# Side-chain replacements in a minibinder against a Pseudomonas zinc-binding protein

The target was a zinc-binding domain-containing protein from Pseudomonas sp. MSSRFD41, possibly a single domain of it.

Target sequence: MSATTEIKVRCQHCRNWFDSAIWIADRASFESSMLFGNLQQCRHCGKMTGCNKENFKARFEDGGFLGDYTA

Starting binder sequence: DLSDPYSEEYDEFIEKRLEKIRRIVEKAKSPPLIIINLRRAGDFLNLTLLLRIKGEGIRVFLMPMITKEKALRVINILRDWGYKVRVRFIN

Modelled complex:
Amino acid sequence: MSATTEIKVRCQHCRNWFDSAIWIADRASFESSMLFGNLQQCRHCGKMTGCNKENFKARFEDGGFLGDYTA
Amino acid sequence: DLSDPYSEEYDEFIEKRLEKIRRIVEKAKSPPLIIINLRRAGDFLNLTLLLRIKGEGIRVFLMPMITKEKALRVINILRDWGYKVRVRFIN
């Protein structure tokens, strides 16, 4: 089992990275997860931003994930 | 919006999330396992709900900056509906 060490969100508005409010404990669960319509307040600009896989970067003990969101 | 956990809009958001979860479970052929990860966010909690149904992917729902009272209510409602709910506290 590969533990999750980090999940960050990139704000759709200001483009800054910040910590995800969503926590998924391991790589297998993260990779099999489906996320739609989740929102989180950006701590940099204060606007509500998407908080789904396309908005994430994540690190695991044995690899990483980078979302592919395009404006 | 979701920035005020005491607002009527936030209560409606909770209700809509729970109804969506119930609809998904009602269509499923297998019973769900719900895992709720709670992380402290100041005086509030960030609630990550993982809906696991055998043979399907994991659906993930966030209820950000929820009050402790409302988080407990969410858990109790899901259990009252007959779902297996496992709660975890995350640092």

All structures and binding effects described here were predicted by computation rather than measured.

1. Replacing R with I at position 39 and N with Y at position 46 of the binder was predicted to disfavor binding. Binder R39, on the first strand, had rested against target W23, whereas the shorter I39 met target A21 instead. On the second strand, Y46 kept the contact of N46 with target A21 and also reached Q40, while binder T48 gained a hydrogen bond to the target backbone at A21. Losing the tryptophan contact may have outweighed these gains, but the two replacements were not separated. The starting design remained the parent sequence.

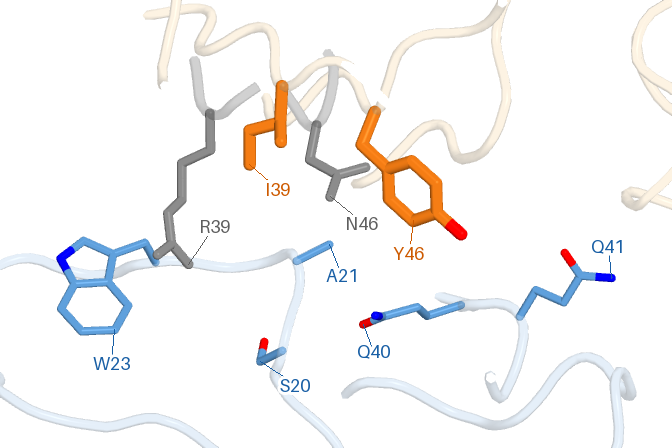
N to Y at position 46 and R to I at position 39 beside target S20, A21, W23, Q40 and Q41, with old side chains in gray, new ones in orange and target residues in blue. Dashes in these pictures mark polar contacts in a single prediction; the text counts only contacts that most of the models share.

2. With S to Y at position 30 and R to T at position 59, the binder was predicted to outperform the parent sequence. Position 30, in a loop, had no persistent target contact with either residue. On the third strand, T59 touched target M34, as R59 had, and added F36. Binder R17, L62 and P64 gained contacts with target G37, C51 and L39, respectively, while binder L2 left target M48. Threonine suits β-strands and may have helped this one settle against the target, although neither replacement could be credited alone. Both were carried forward.

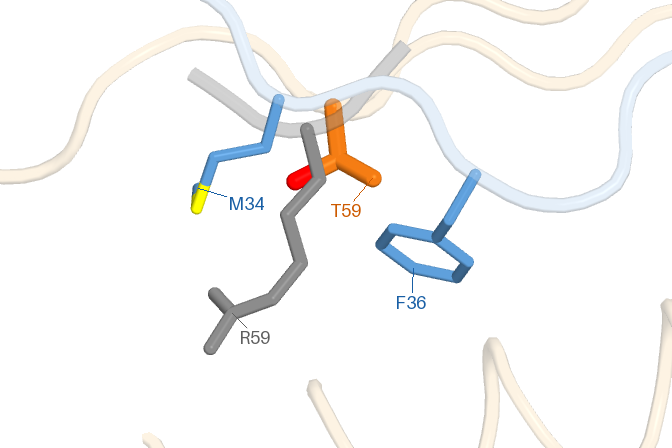
R to T at position 59, with target M34 and F36.

3. Here R to Q at position 17 and I to T at position 58 kept predicted binding about steady. Binder R17, in the first helix, had lain against target G37 and hydrogen-bonded to N38 and the backbone of F36; the shorter Q17 only grazed N38. On the third strand, T58 preserved the backbone hydrogen bond to target M34 and touched S33. The binder shifted, bringing its N37, R39 and T48 to target W23 while giving up contacts from L2, K20 and T59 to target L39, F36 and M34, respectively. Gains and losses apparently balanced, and the parent sequence was retained.

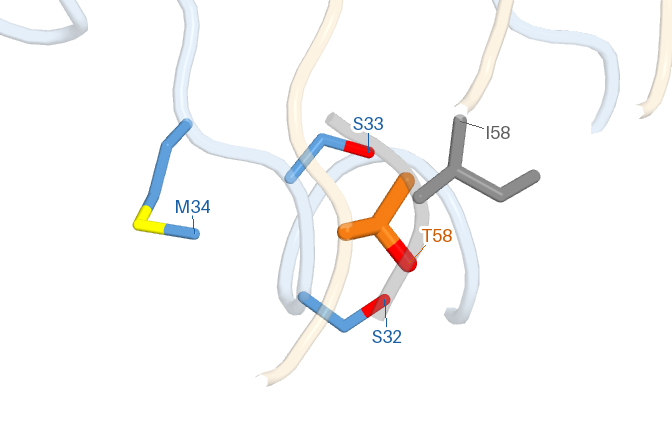
I to T at position 58, with target S32, S33 and M34.

4. With L to E at position 72, affinity for the target was expected to increase. Neither side chain at this site in the second helix made lasting contact with the target. Elsewhere, binder N37 gained a hydrogen bond to the backbone of target W23, and binder R39 came to rest on that tryptophan. Binder R17 moved its backbone-directed hydrogen bond from target F36 to G37 and stopped packing against the glycine, and binder L2 lost target L39. Glutamate is favorable on a helix surface, but any effect was presumably indirect, and the contacts did not reveal its cause. E72 joined Y30 and T59 in the parent sequence.

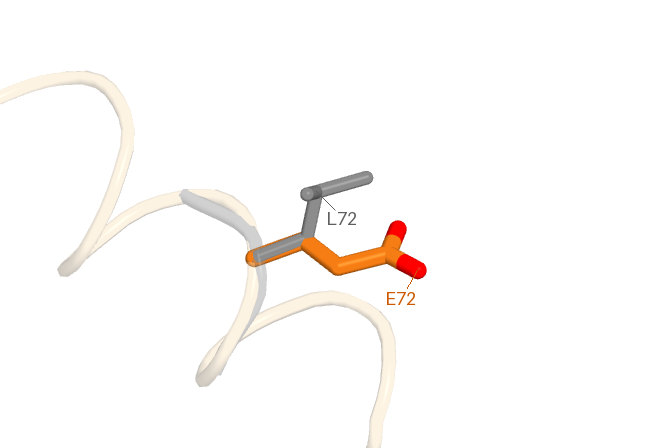
L to E at position 72, with the old binder laid onto the new pose and no target residue close enough to draw.

5. For the variant with T to V at position 59 and L to T at position 62, binding was expected to fall far below that of the parent sequence. No reliable binding arrangement emerged. Binder T59 had only brushed target M34, but L62, on the same strand, had nestled against target A21, I22 and Q40 while its backbone hydrogen-bonded to N38. A smaller, more polar threonine would probably fill that site poorly, although this pair alone could not assign the loss. The variant was discarded.

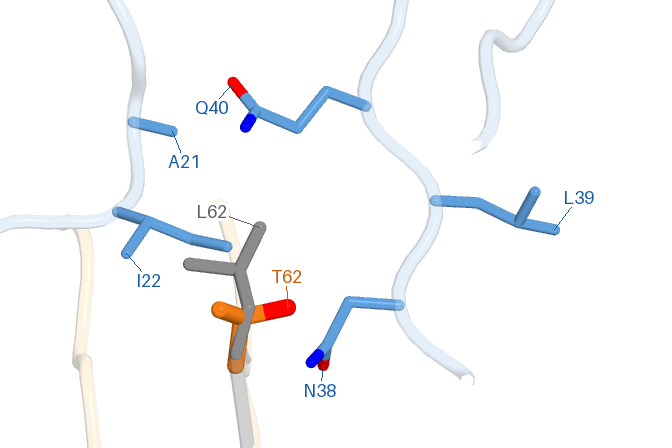
L to T at position 62 beside target A21, I22, N38, L39 and Q40, with the variant laid onto the earlier design's pose.

6. Replacing I with S at position 58 and V with Y at position 60 was predicted to disfavor binding strongly. Binder I58 had contacted target S29, S32 and S33 and paired its backbone with S32 and M34; S58 kept only the bond to M34. Y60 retained the contacts of V60 with target I22 and L35 and its backbone bonds to M34 and N38, and extended to I24 and S33. The binder shifted and gained contacts with target L39 and M34, but its N37, R39 and T48 all lost contacts with target W23. The bulky ring, the reduced packing at position 58, or both may have displaced it. Neither replacement was kept.

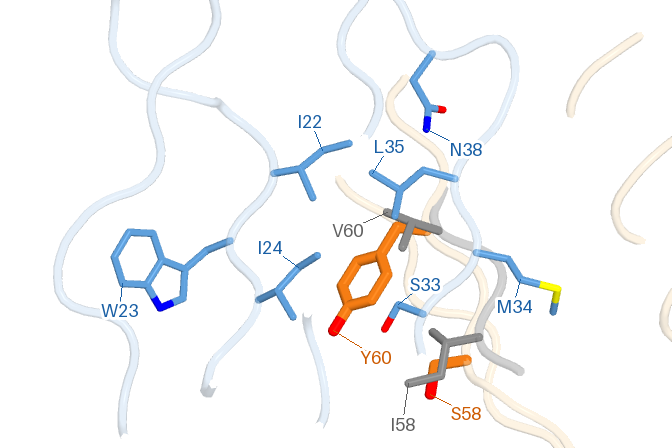
V to Y at position 60 and I to S at position 58, with target I22, W23, I24, S33, M34, L35 and N38.

7. With M to E at position 65, the binder was predicted to perform like the parent sequence. Although this position belonged to the third strand, neither residue engaged the target consistently, so the added charge probably had little to act on. M65 stayed.

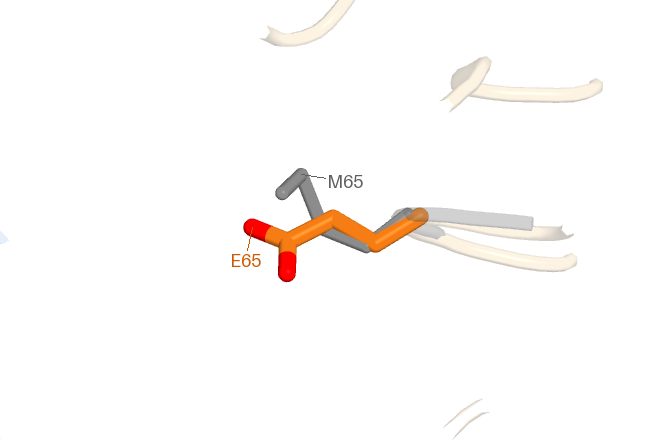
M to E at position 65, with no target residue close enough to draw.

8. Here T to V at position 59, made alone, left predicted binding about unchanged. Valine resembles threonine in shape and likewise only skimmed target M34, so the hydroxyl appeared dispensable. This result pointed to L to T at position 62 as the likely cause of the loss in variant 5. The parent sequence kept T59.

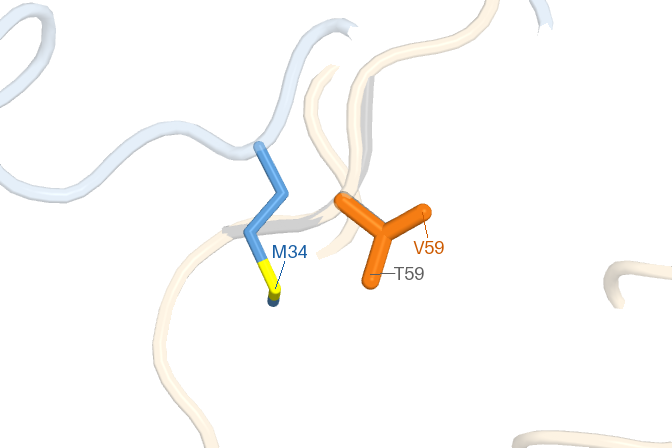
T to V at position 59, with target M34.

9. With L to P at position 62, affinity was expected to decrease sharply. The complex could no longer be modelled with confidence. Proline lacks a backbone NH and distorts strands, which could have disrupted the bond to target N38. Like threonine, it also lacks leucine's reach toward target A21, I22 and Q40, a shortcoming that would account for both variants. L62 was retained.

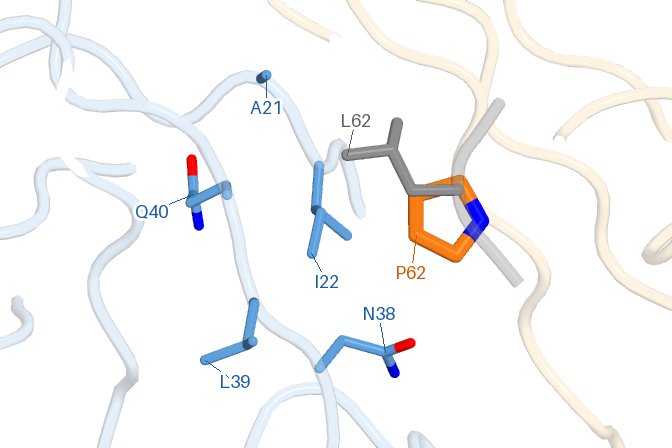
L to P at position 62, with target A21, I22, N38, L39 and Q40.

10. For the variant with L to Y at position 50, binding was expected to drop far below that of the parent sequence. Binder L50, on the second strand, had made a nonpolar contact with target I24, and with tyrosine the binder found no well-defined placement. The larger, rigid ring and its hydroxyl probably did not fit a space suited to leucine. The replacement was dropped.

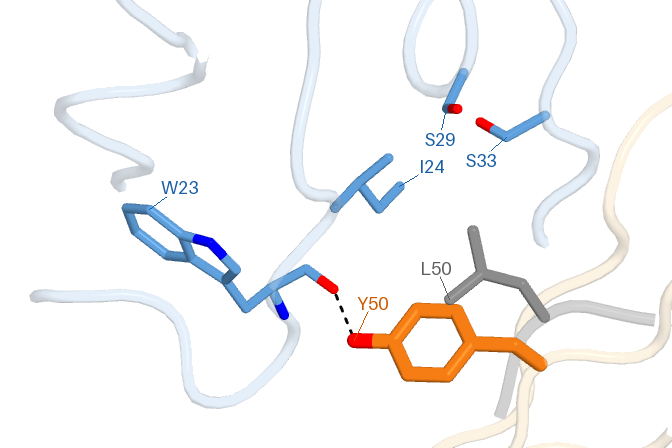
L to Y at position 50, with target W23, I24, S29 and S33.

11. Replacing T with I at position 48 was predicted to work strongly against binding. Binder T48, on the second strand, had both touched target W23 and hydrogen-bonded to its backbone. Isoleucine keeps the branched shape but is larger and has no hydroxyl, and it yielded no dependable model of the complex. Leaving a target backbone group without its partner may have been costly. T48 stayed.

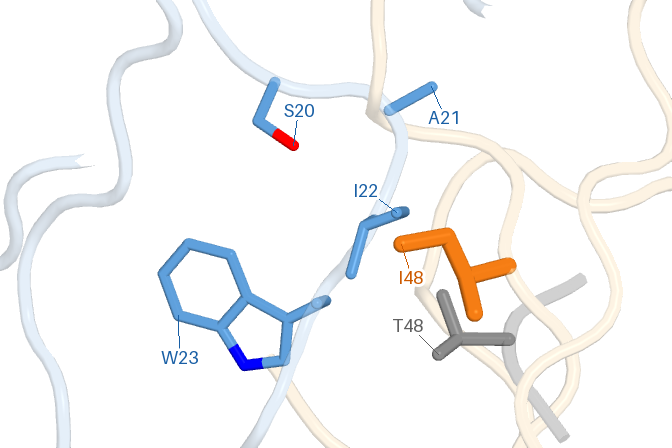
T to I at position 48 beside target S20, A21, I22 and W23, with the variant laid onto the earlier design's pose.

12. With T to H at position 48, the binder was predicted to underperform the parent sequence by a wide margin. H48 lay against target I22 and made neither of threonine's interactions with W23. The binder moved, and its N37 and R39 also lost target W23. Binder R17 switched its hydrogen bond from the target backbone at G37 to F36, while binder L2 and T59 picked up target L39 and M34. Histidine can form hydrogen bonds, but its ring was probably too large for this site. It was not adopted.

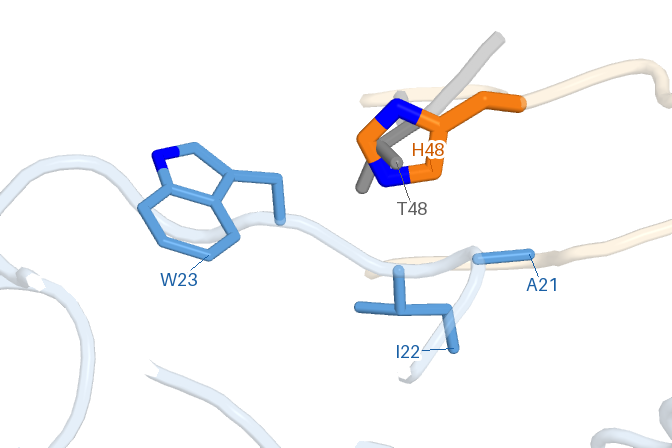
T to H at position 48, with target A21, I22 and W23.

13. Here R to K at position 39 held predicted binding roughly level. Lysine rested on target W23 as arginine had. Both offer a long, flexible chain with a positive tip, which suits an aromatic face and which the isoleucine of variant 1 lacked. With no gain, the parent sequence kept R39.

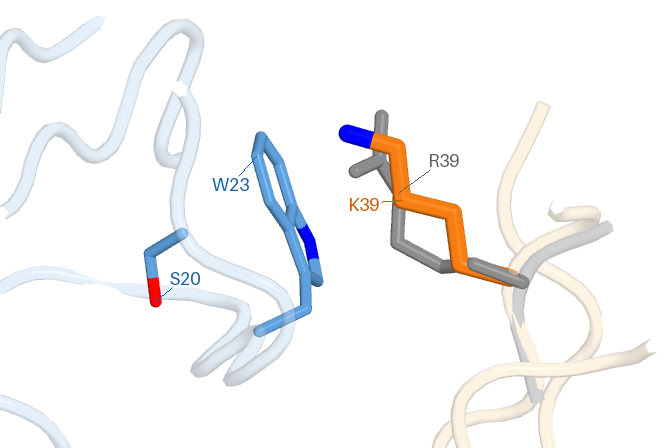
R to K at position 39, with target S20 and W23.

14. With N to E at position 46 and I to V at position 58, affinity was expected to decrease greatly. The binder's position on the target became uncertain. Glutamate put a charge where binder N46 had met the small, nonpolar target A21, and valine shortened the side chain that had contacted target S29, S32 and S33. Either could have contributed, though the similarly sized T58 had been tolerated in the different setting of variant 3. Both replacements were discarded.

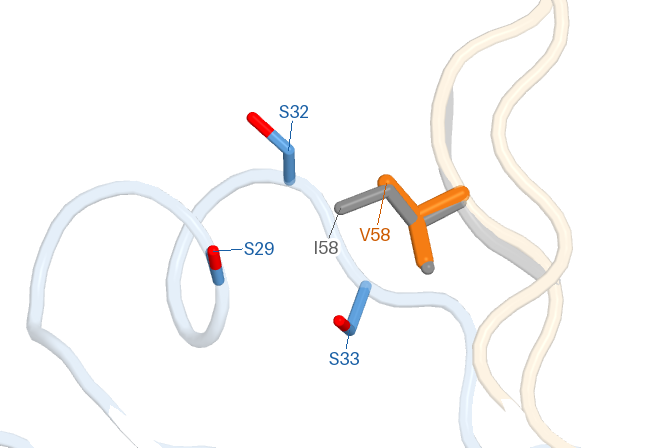
I to V at position 58 beside target S29, S32 and S33, with the variant laid onto the earlier design's pose.

15. For the variant with R to N at position 17 and F to M at position 61, binding was expected to be much weaker than that of the parent sequence. No trustworthy bound structure was obtained. Asparagine was probably too short to reproduce the hydrogen bonds from binder R17 to target N38 and the backbone of G37. Yet Q17 had lost such bonds in variant 3 without a net penalty. Binder F61, on the third strand, had scarcely met target N38 but might have supported the binder's own fold. The cause remained unresolved, and the parent sequence stood.

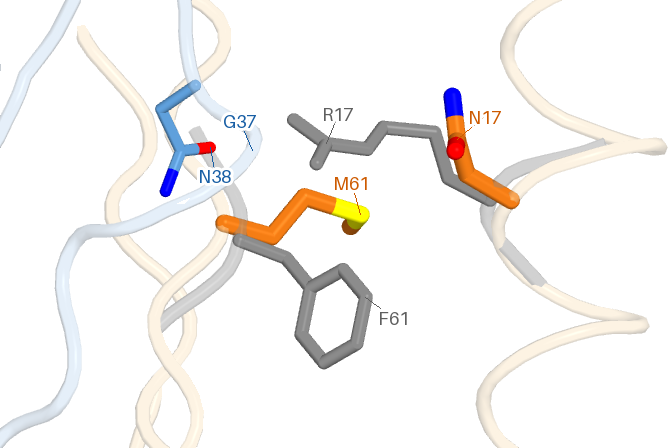
R to N at position 17 and F to M at position 61 beside target G37 and N38, with the variant laid onto the earlier design's pose.

16. Replacing R with K at position 39 and I with L at position 58 was predicted to disfavor binding markedly. Binder L58 kept the backbone bonds to target S32 and M34 and the contacts with S29 and S33, but no longer packed against S32. Binder K39 now only glanced off target S20 and W23. Because lysine alone had been neutral, suspicion fell on leucine or on the combination. Leucine branches farther from the backbone than isoleucine and may have seated the strand differently, although the contact changes were modest for so large a loss. Neither replacement was carried forward.

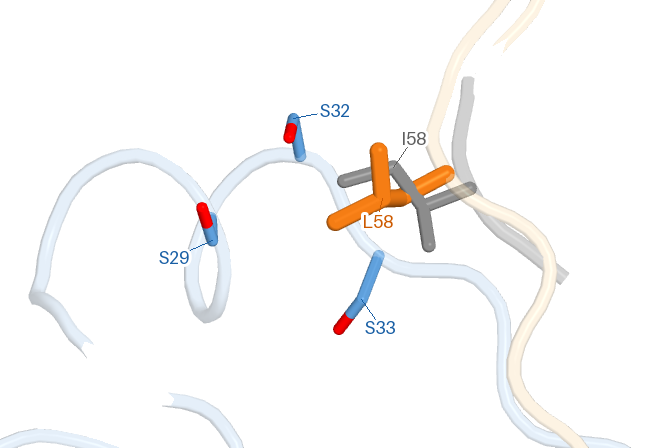
I to L at position 58, with target S29, S32 and S33.

17. With T to S at position 48, the binder was predicted to fall far short of the parent sequence. Serine retained a hydroxyl, yet gave no convincing complex. Together with the isoleucine and histidine variants, this suggested that the site needed both features of threonine: a hydroxyl for the backbone of target W23, and a compact branch to orient it and supply packing. T48 was retained.

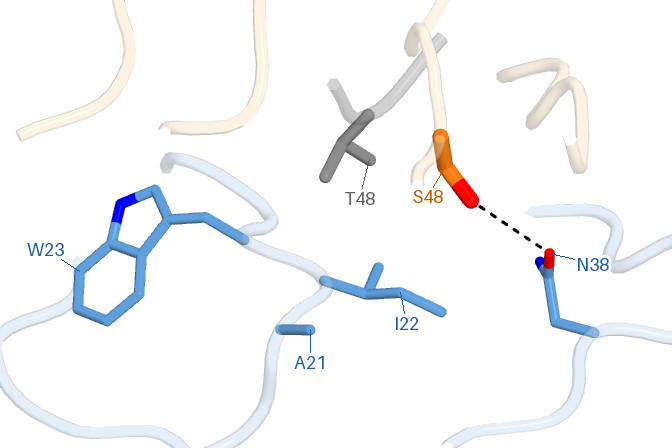
T to S at position 48, with target A21, I22, W23 and N38.

18. Here R to Y at position 39 and E to S at position 56 lowered predicted binding steeply. The binder could not be placed reliably. Binder E56, on the third strand, had been only in marginal contact with target M34, whereas R39 had lain on target W23. A rigid, uncharged tyrosine may have been unable to take the place of the flexible basic chain, but an effect of serine could not be excluded. The parent sequence was unchanged.

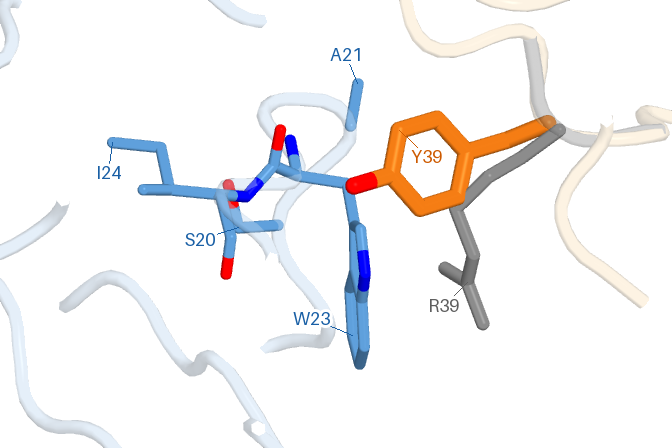
R to Y at position 39 beside target S20, A21, W23 and I24, with the variant laid onto the earlier design's pose.

The best design overall was variant 4, carrying S to Y at position 30, R to T at position 59 and L to E at position 72. It was predicted to bind far better than the starting design, and its interface was modelled with confidence. None of these three residues made a firm target contact in that model, so their benefit was probably indirect.

Final binder sequence: DLSDPYSEEYDEFIEKRLEKIRRIVEKAKYPPLIIINLRRAGDFLNLTLLLRIKGEGITVFLMPMITKEKAERVINILRDWGYKVRVRFIN

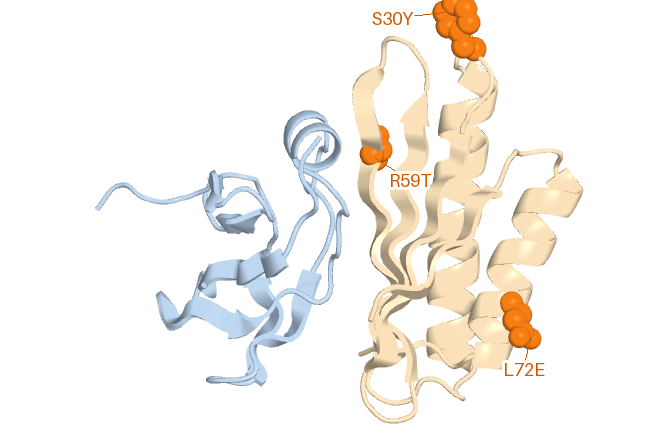
The whole final complex, with the target in pale blue, the binder in pale orange and the side chains that differ from the start as orange spheres.

The predictions favored a binder whose third strand hydrogen-bonded through its backbone to target S32, M34 and N38 and presented aliphatic side chains of closely matched shape. These were I58 against target S29, S32 and S33, V60 against target I22 and L35, and L62 against target A21, I22 and Q40. Binder L50 added a nonpolar contact with target I24.

Around target W23, the predictions favored threonine at binder position 48 and a long basic residue, arginine or lysine, at position 39, accompanied by a hydrogen bond from binder N37 and packing from I90. The best design also kept the small, neutral N46 against target A21 and the long R17 reaching target G37 and N38, though their separate contributions were not established.

The clearest replacements to avoid were isoleucine, histidine or serine at binder position 48, tyrosine at 50, and proline or probably threonine at 62. Paired replacements also argued for caution with isoleucine or tyrosine at 39, tyrosine at 60, and serine, valine or leucine at 58. Positions 59 and 65 tolerated the single replacements tried, and the predicted gains came from changes at the edge of the interface or beyond it, with the central side chains left intact.